The target was a response regulator transcription factor from Streptomyces mirabilis, possibly a single domain of it.

Target sequence: HTQLIMQSKILVVENDQDILDIITIILEDQGYKVIASIYSSIIEDISIIQPDLIMLDHVVMNGSGSDICKEIKANPVTNNIPVILLSTAVGLQQITEDACADGFIEKPFDIDYLGELITDHLHRLA

Starting antibody Fv, numbered sequentially along each chain: VH: QVQLQQSGPELEKPGASVKISCKASGYTFTSYFLNWVKQSHGKSLEWIGLIFTRSGKTSYNQKFRGKATLTVDKSSSTAYMDLLSLTSEDSAVYFCARLNISYLSFDYWGSGTPVTVSS VL: DIELTQSPAIMSASPGEKVTMTCSASSSVKSIHWYQQKSGTSPKRWIYDTSNLASGVPGRFSGSGSGNSYSLTISSVEAEDDATYYCQQGRLKPSTFGSGTKVEIK

Co-folded model of the target and the binder:
């Protein structure tokens, strides 16, 4: 009897490939499967990818992370997927006022805080 | 206060190996990547590689594969670099440096370990 | 690998002078970091992400640039600025440094 152990799947959208590679190392160490993209257009594939959580930079290649978060939350198919936004201290105030995302990470970020935030949001929907 | 205290100077013969240490204090060791950097006398800096201190996962500059090995001891908050098969070209000062993962800059540097390989 | 060429290799300046040094990348990079190293000491992060001053760095320092061409400027040098300045691009494939600009204060 072979049982497939399904990892929680994190979609990460970040326009800097090197930072994406670092985040991937951190999340894979915690046992997650990571789908990584430098392009925000990957949000068109969310229903195929079926991520358990989305991590999204506030500034992405072709748009705003806040606007993309609003699109995800407005779609009944995807609106229950937790979204965490990454932003600088300056952008964080505006993101907080918009109240779209389920969580926020300020750059420069702490690896432990990243891991704790993801764990917390993966458990919230239970 | 963040500190990266490195082991003292090394004098070795060609063909020997050396193990350099970098002890961290003033921050949570397992929350950061550490880099190693070579500075040859009068020359620019060369990135050797990095290690994620929590998992021990490494990434190396191709030039240093087979030359350098990076490890950590989480219980002592200490990172190590082994240099193998030393030659006179390995004579340098070696630094550990903490990675800022948001910008990929090295925000704190170790005290430096001089290594001299006699001919 | 991305090669970083710093110019000049050595410069002399008197206190109060404005100095500018350059860092040219062999291909376009997203940003450059700068490190100050005084003789016999470890490098210190000085400017990161092209233009941000690290904590404790005096306001007379500034960084600018984009693409292949970056610079560090000291608006009015002081004796304590006597050091070598290295630029770095922070890619993981691999990270590379320039050869340094040594600033000597008369």
């Amino acid at each position: 009897h072979t049982q497939l152990i399904m990892q929680s799947k994190i979609l990460v959208v970040e326009n800097d490939q090197d930072i994406l590679d670092i985040i991937t190392i951190i999340l894979e160490d915690q046992g997650y499967k990571v789908i990584a993209s430098i392009y925000s257009s990957i949000i068109e594939d969310i229903s195929i990818i079926q991520p358990d959580l989305i991590m999204l930079d506030h500034v992405v290649m072709n748009g705003s992370g806040s606007d993309i978060c609003k699109e995800i939350k407005a779609n009944p198919v995807t609106n229950n997927i937790p979204v965490i936004l990454l932003s600088t201290a300056v952008g964080l105030q505006q993101i907080t006022e918009d109240a779209c995302a389920d969580g926020f990470i300020e750059k420069p970020f702490d690896i432990d805080y990243l891991g704790e935030l993801i764990t917390d949001h993966l458990h919230r929907l239970a | 206060q963040v500190q990266l205290q490195q082991s003292g100077p090394e004098l070795e013969k060609p063909g020997a190996s050396v193990k350099i240490s970098c002890k961290a204090s003033g921050y949570t060791f397992t929350s950061y990547f550490l880099n190693w950097v070579k500075q040859s006398h009068g020359k620019s800096l060369e990135w050797i590689g990095l290690i994620f201190t929590r998992s021990g996962k490494t990434s190396y500059n191709q030039k240093f594969r087979g030359k350098a090995t990076l490890t950590v001891d989480k219980s002592s908050s200490t990172a190590y670099m082994d240099l193998l098969s030393l030659t006179s070209e390995d004579s340098a000062v070696y630094f550990c440096a903490r990675l800022n993962i948001s910008y990929l800059s090295f925000d704190y540097w170790g005290s430096g370990t001089p290594v001299t390989v006699s001919s | 690998d991305i090669e970083l060429t710093q110019s000049p290799a050595i410069m002399s300046a008197s206190p109060g002078e404005k100095v500018t040094m350059t860092c040219s990348a062999s291909s376009s990079v997203k940003s450059i970091h700068w490190y100050q190293q005084k003789s016999g000491t470890s490098p210190k992060r000085w400017i990161y992400d092209t233009s941000n001053l690290a904590s404790g760095v005096p306001g007379r320092f500034s960084g600018s640039g984009s693409g292949n061409s970056y610079s560090l400027t000291i608006s009015s040098v002081e004796a304590e600025d006597d050091a070598t300045y290295y630029c770095q691009q922070g890619r993981l494939k691999p990270s590379t440094f320039g050869s340094g600009t040594k600033v000597e204060i008369k």

All structures and binding changes described here were computed, not measured in the lab.

The first mutant, light-chain L92F+K93L, was predicted to bind far less readily than the starting design, which served as the template. In CDR-L3, Leu92 had rested against the target's Asp18 and Ile22, while Lys93 had made no steady contact. The mutant could not be placed reliably on the target, so its contacts were unknown.

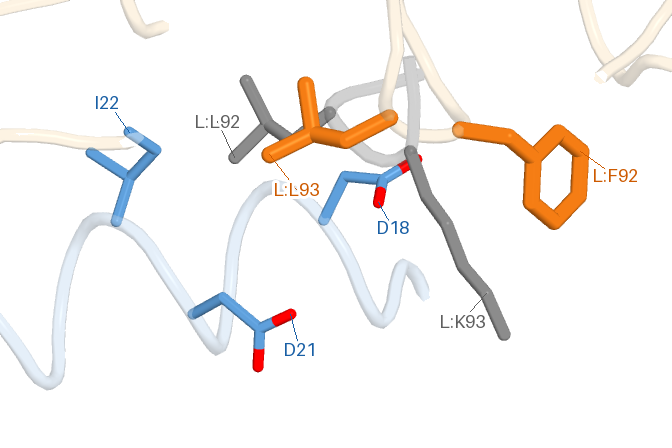
Light-chain L92F+K93L overlaid on the template's pose near target Asp18, Asp21 and Ile22, with old side chains gray, new ones orange and target residues blue. Here and below, any dashes link polar atoms that lie close in one sampled model; the text goes by what most predictions agree on, which may be fewer bonds.

With light-chain L92F alone, the modelled interaction lost much of its strength. Again, no dependable pose emerged. Phenylalanine is hydrophobic like leucine, but its rigid ring may have been too bulky beside the target helix.

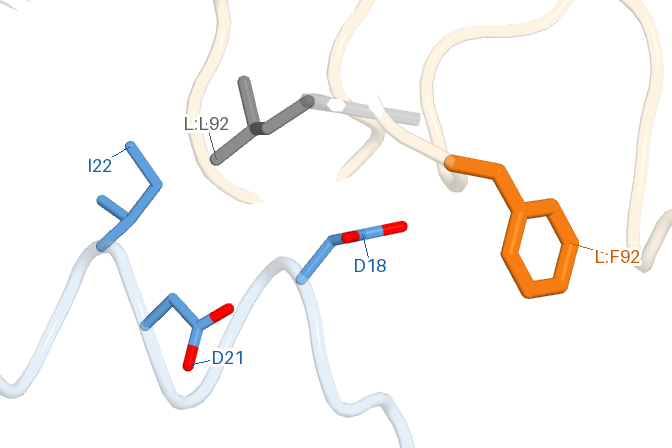
Light-chain L92F overlaid on the template's pose near target Asp18, Asp21 and Ile22.

Predictions placed heavy-chain R54S + light-chain L92F far below the template. Serine could not reproduce the salt bridge from Arg54, in CDR-H2, to target Asp112. But the pose was uncertain and L92F was costly by itself, so the effect of R54S remained unknown.

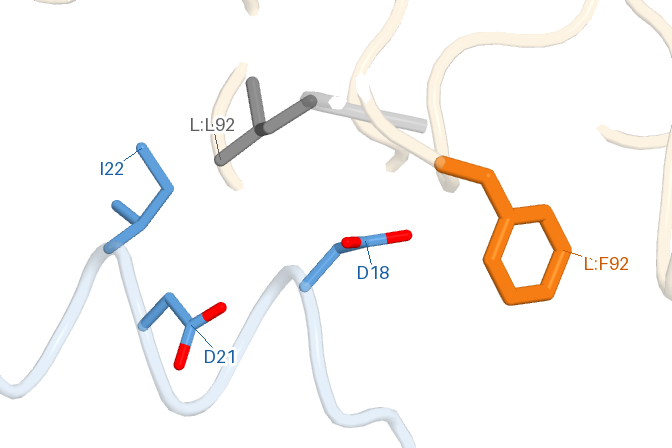
The light-chain L92F mutation of this pair, overlaid on the template's pose near target Asp18, Asp21 and Ile22.

For light-chain K93L alone, predicted binding worsened sharply. No reliable pose was found, and since Lys93 had no steady partner on the target, the contacts did not explain the loss.

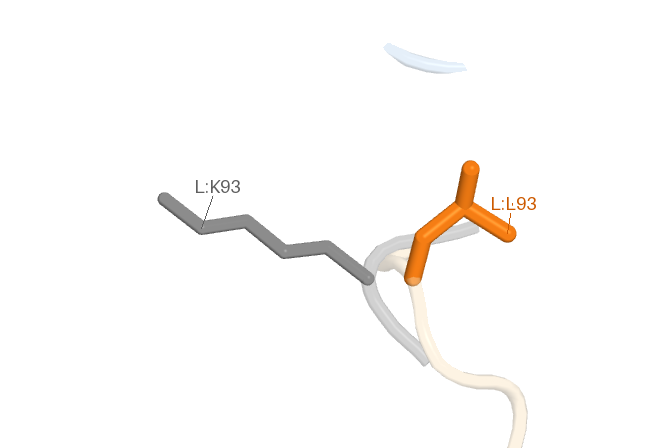
Light-chain K93L overlaid on the template's pose, with no target residue close enough to draw.

Heavy-chain I101Q + light-chain R91L was predicted to associate far more readily and became the new template. In CDR-L3, Arg91 had formed a salt bridge with target Asp18. Leu91 instead packed against both Asp18 and Ile22 and hydrogen-bonded to Asp18 through its backbone, while neighboring Leu92 gained a contact with target Asp21.

In CDR-H3, Ile101 had nestled against target Ile22, Phe109 and Ile111, whereas polar Gln101 only grazed the last two. Hydrogen bonds from heavy-chain Ser31 to target Asp112 and from heavy-chain Ser102 to the backbone of target Phe109 also disappeared. The contacts suggested that the gain came from the light chain, though this pair alone could not establish that.

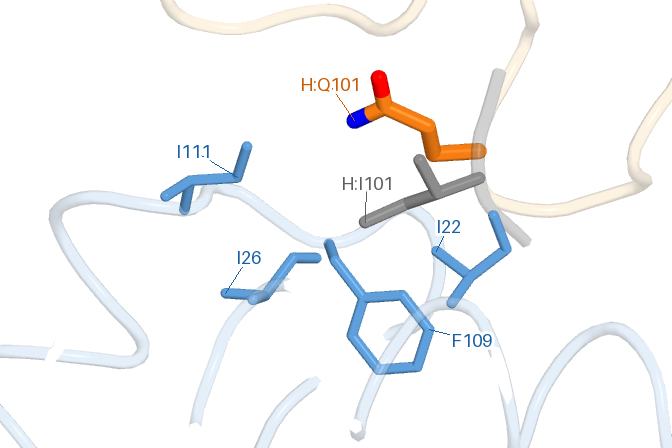
The heavy-chain I101Q mutation of this pair, with target Ile22, Ile26, Phe109 and Ile111.

With the reversion heavy-chain Q101I, the modelled interaction gained further strength, and this mutant became the template. Ile101 lay against target Ile22, Phe109, Asp110 and Ile111, and both hydrogen bonds returned, consistent with a greasy patch preferring a nonpolar partner. Only light-chain R91L now differed from the start, so it accounted for the earlier gain.

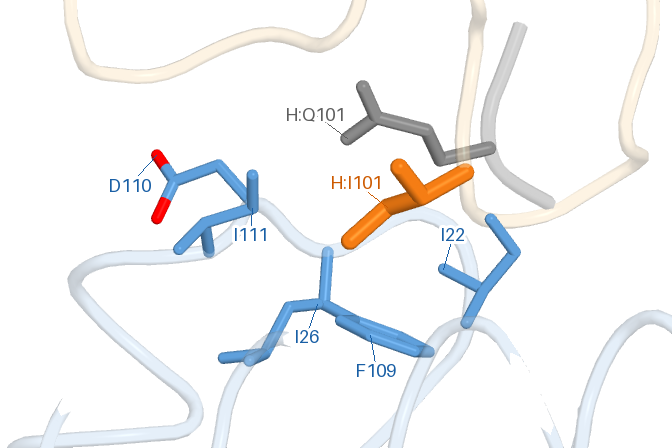
Heavy-chain Q101I with target Ile22, Ile26, Phe109, Asp110 and Ile111.

Heavy-chain Y103E fell far below the template in the predictions. Tyr103, in CDR-H3, had only brushed target Lys107 and Pro108. Glutamate might have paired with that lysine, but it made no steady contact, and heavy-chain Ser102 lost its hydrogen bond to target Phe109. The tyrosine may have helped hold the loop in shape.

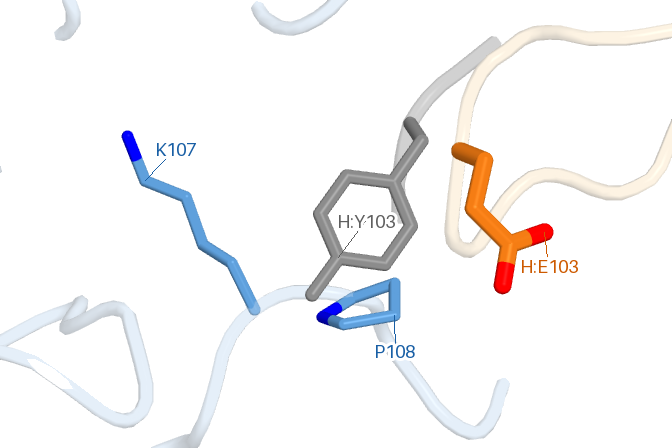
Heavy-chain Y103E with target Lys107 and Pro108.

For light-chain L91H, computed binding was much worse. His91 hydrogen-bonded to target Asp18 but gave up leucine's packing against Asp18 and Ile22, and a new salt bridge from light-chain Lys30 to target Asp16 did not compensate. As the original arginine had also suggested, a polar link to Asp18 seemed worth less here than a nonpolar side chain reaching Ile22.

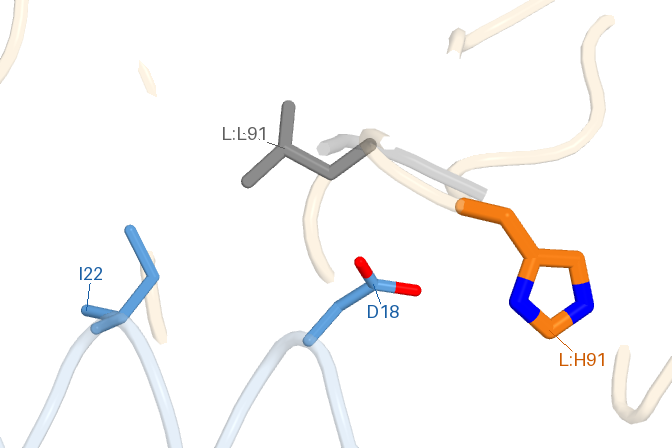
Light-chain L91H with target Asp18 and Ile22.

Heavy-chain F52D was predicted to associate far less readily than the template. The ring of Phe52, in CDR-H2, had covered target Ile25, Ile26, Asp29 and Ile111. Aspartate abandoned that surface and put a negative charge close to Asp29. Heavy-chain Ser55 and Lys57 formed a hydrogen bond and a salt bridge with Asp29, but lost packing and charge repulsion probably outweighed them.

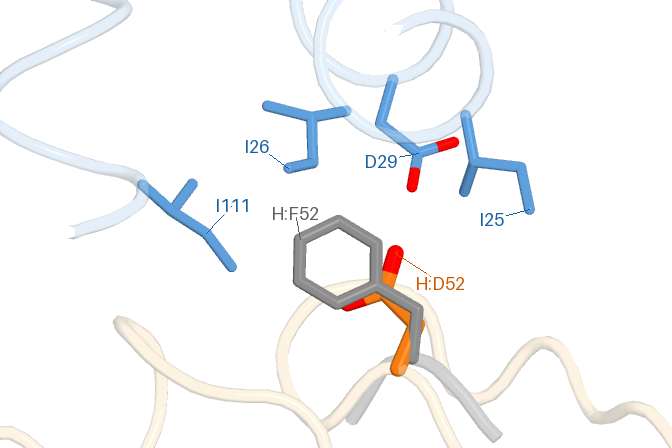
Heavy-chain F52D with target Ile25, Ile26, Asp29 and Ile111.

With heavy-chain R54Y + light-chain K93N, the modelled interaction weakened greatly. Arg54 had leaned on target Asp29 and paired with Asp112, while Tyr54 only skimmed Asp29. Lys93 had lightly touched target Gln17, Asp18 and Asp21, and Asn93 kept just a faint contact with Asp18. Losing positive charge against this acidic surface was a plausible cause, but the two mutations' effects could not be separated.

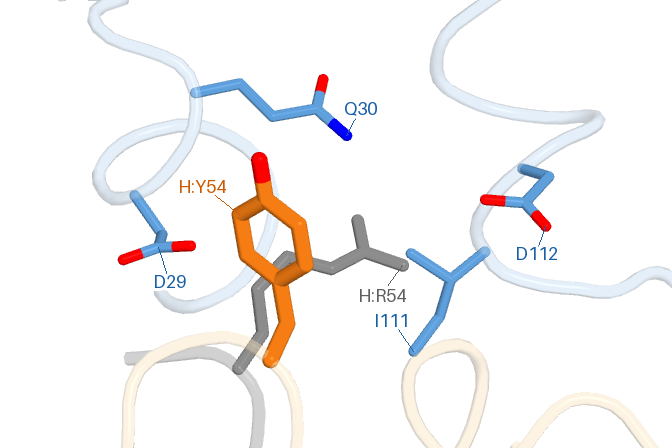
The heavy-chain R54Y mutation of this pair, with target Asp29, Gln30, Ile111 and Asp112.

Predictions put heavy-chain L104F + light-chain L91K far beneath the template. In CDR-H3, Phe104 kept leucine's contacts with target Asp18 and Ile19 and added Ile22. Lys91, despite its complementary charge, hardly reached Asp18 and lost both the backbone hydrogen bond and the Ile22 contact. That fitted the pattern at position 91, although the larger ring at 104 could also have contributed.

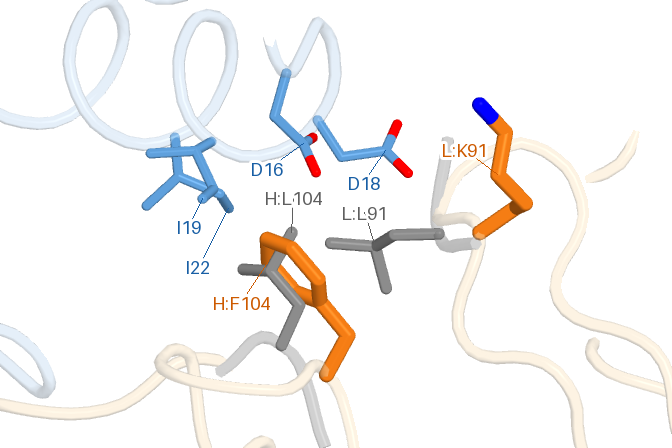
Heavy-chain L104F + light-chain L91K with target Asp16, Asp18, Ile19 and Ile22.

For heavy-chain F52Y, predicted binding held about steady, and the template was kept. Tyr52 covered the same target residues as phenylalanine: Ile25, Ile26, Asp29 and Ile111. The ring appeared to be what mattered, with the hydroxyl tolerated but offering no clear benefit.

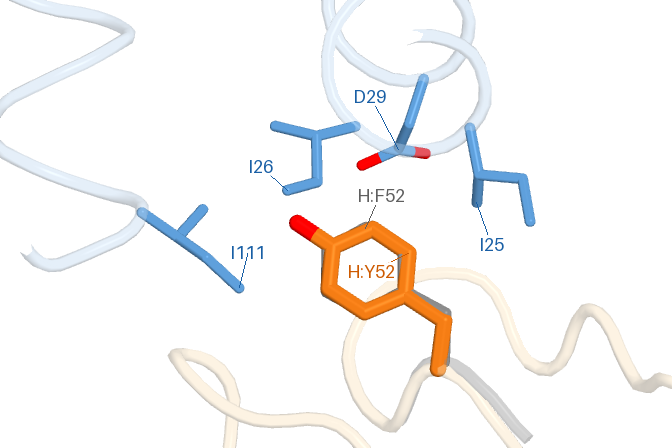
Heavy-chain F52Y with target Ile25, Ile26, Asp29 and Ile111.

Heavy-chain S55G was expected to associate about as readily as the template, which again stayed in place. Ser55, in CDR-H2, had rested on target Asp29, and glycine made only a glancing contact there. The serine side chain apparently contributed little.

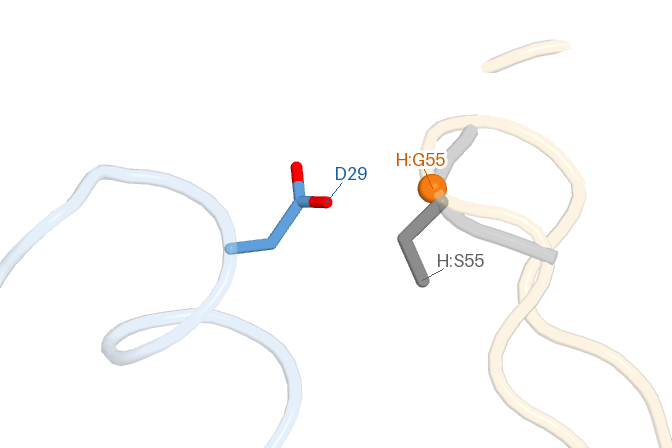
Heavy-chain S55G with target Asp29.

With heavy-chain S102R + light-chain L92K, the computed interaction lost a great deal of strength. Ser102 had sat against target Pro108 and hydrogen-bonded to the backbone of Phe109. Leu92 had packed against target Asp18 and Asp21, with a backbone hydrogen bond to Asp18. Long, charged side chains may have fitted these close contacts poorly, but the pose was too uncertain to say, and neither mutation was tested alone.

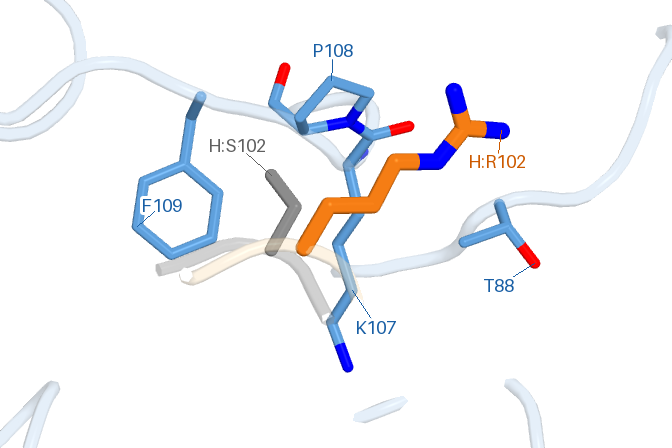
The heavy-chain S102R mutation of this pair, with target Thr88, Lys107, Pro108 and Phe109.

Heavy-chain I101L came in below the template in the predictions. Leu101 kept target Phe109 and Ile111 but lost Ile22 and Asp110, and heavy-chain Phe33 slipped off target Ile111. Since leucine and isoleucine differ only in where they branch, shape seemed to matter here as well as hydrophobicity.

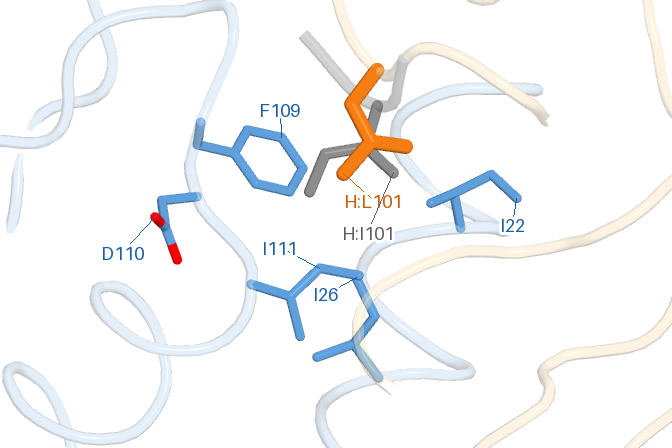
Heavy-chain I101L with target Ile22, Ile26, Phe109, Asp110 and Ile111.

For heavy-chain I101M+L104M, predicted binding worsened. Met101 retained target Ile22, Phe109 and Ile111 but not Asp110, while Met104 kept Ile19 and traded Asp18 for Ile22. The hydrogen bond from heavy-chain Ser102 to target Phe109 was also lost. Flexible methionines may have seated CDR-H3 less firmly than the branched originals, though neither could be singled out.

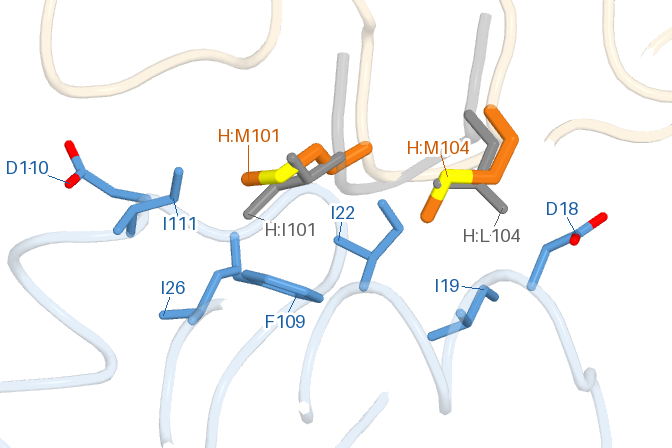
Heavy-chain I101M+L104M with target Asp18, Ile19, Ile22, Ile26, Phe109, Asp110 and Ile111.

Heavy-chain F33Y+S102D was predicted to associate far less readily, and its pose could not be settled. Phe33, in CDR-H1, had lain against target Ile22, Ile25, Ile26 and Ile111, an awkward setting for an added hydroxyl. Aspartate at 102 put a charge where serine had bonded to the backbone of target Phe109. Either mutation, or both, could have been responsible.

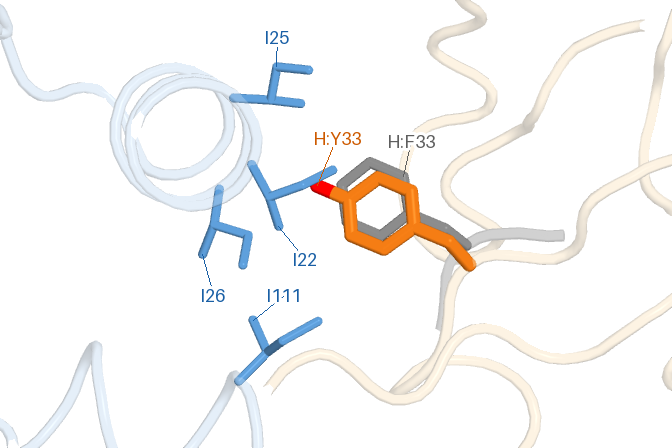
The heavy-chain F33Y mutation of this pair, with target Ile22, Ile25, Ile26 and Ile111.

The best design overall carried just one mutation, light-chain R91L. It was predicted to bind far better than the start, with a confidently modelled interface.

Final sequence: VH: QVQLQQSGPELEKPGASVKISCKASGYTFTSYFLNWVKQSHGKSLEWIGLIFTRSGKTSYNQKFRGKATLTVDKSSSTAYMDLLSLTSEDSAVYFCARLNISYLSFDYWGSGTPVTVSS VL: DIELTQSPAIMSASPGEKVTMTCSASSSVKSIHWYQQKSGTSPKRWIYDTSNLASGVPGRFSGSGSGNSYSLTISSVEAEDDATYYCQQGLLKPSTFGSGTKVEIK

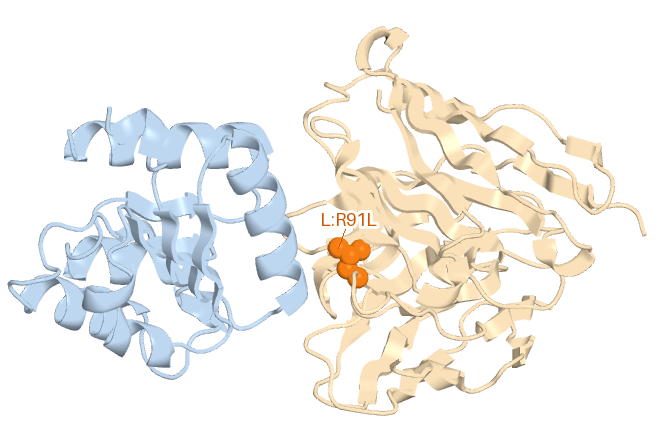
The final complex, with the target pale blue, the antibody pale orange and the side chain that differs from the start shown as orange spheres.

Taken together, the predictions favored close-fitting nonpolar side chains over the target's Ile22, Ile25, Ile26, Phe109 and Ile111. Heavy-chain Phe33 lay on this patch, along with an aromatic ring at heavy-chain 52, where phenylalanine and tyrosine both served, and isoleucine at heavy-chain 101, which outdid glutamine and leucine. At target Asp18 and Ile22, the predictions favored leucine at light-chain 91 over polar or positive partners for the aspartate. Light-chain Leu92 and heavy-chain Leu104 completed that side of the interface.

Around this core, the favored design kept heavy-chain Ser31 and Arg54 bonded to target Asp112 and heavy-chain Ser102 bonded to the backbone of target Phe109, although none of the three was mutated alone. Heavy-chain 55 tolerated glycine. The predictions argued against acidic residues at heavy-chain 52 and 103, phenylalanine at light-chain 92 and leucine at light-chain 93. They also cautioned against treating lightly engaged residues, such as heavy-chain Tyr103 and light-chain Lys93, as free to change.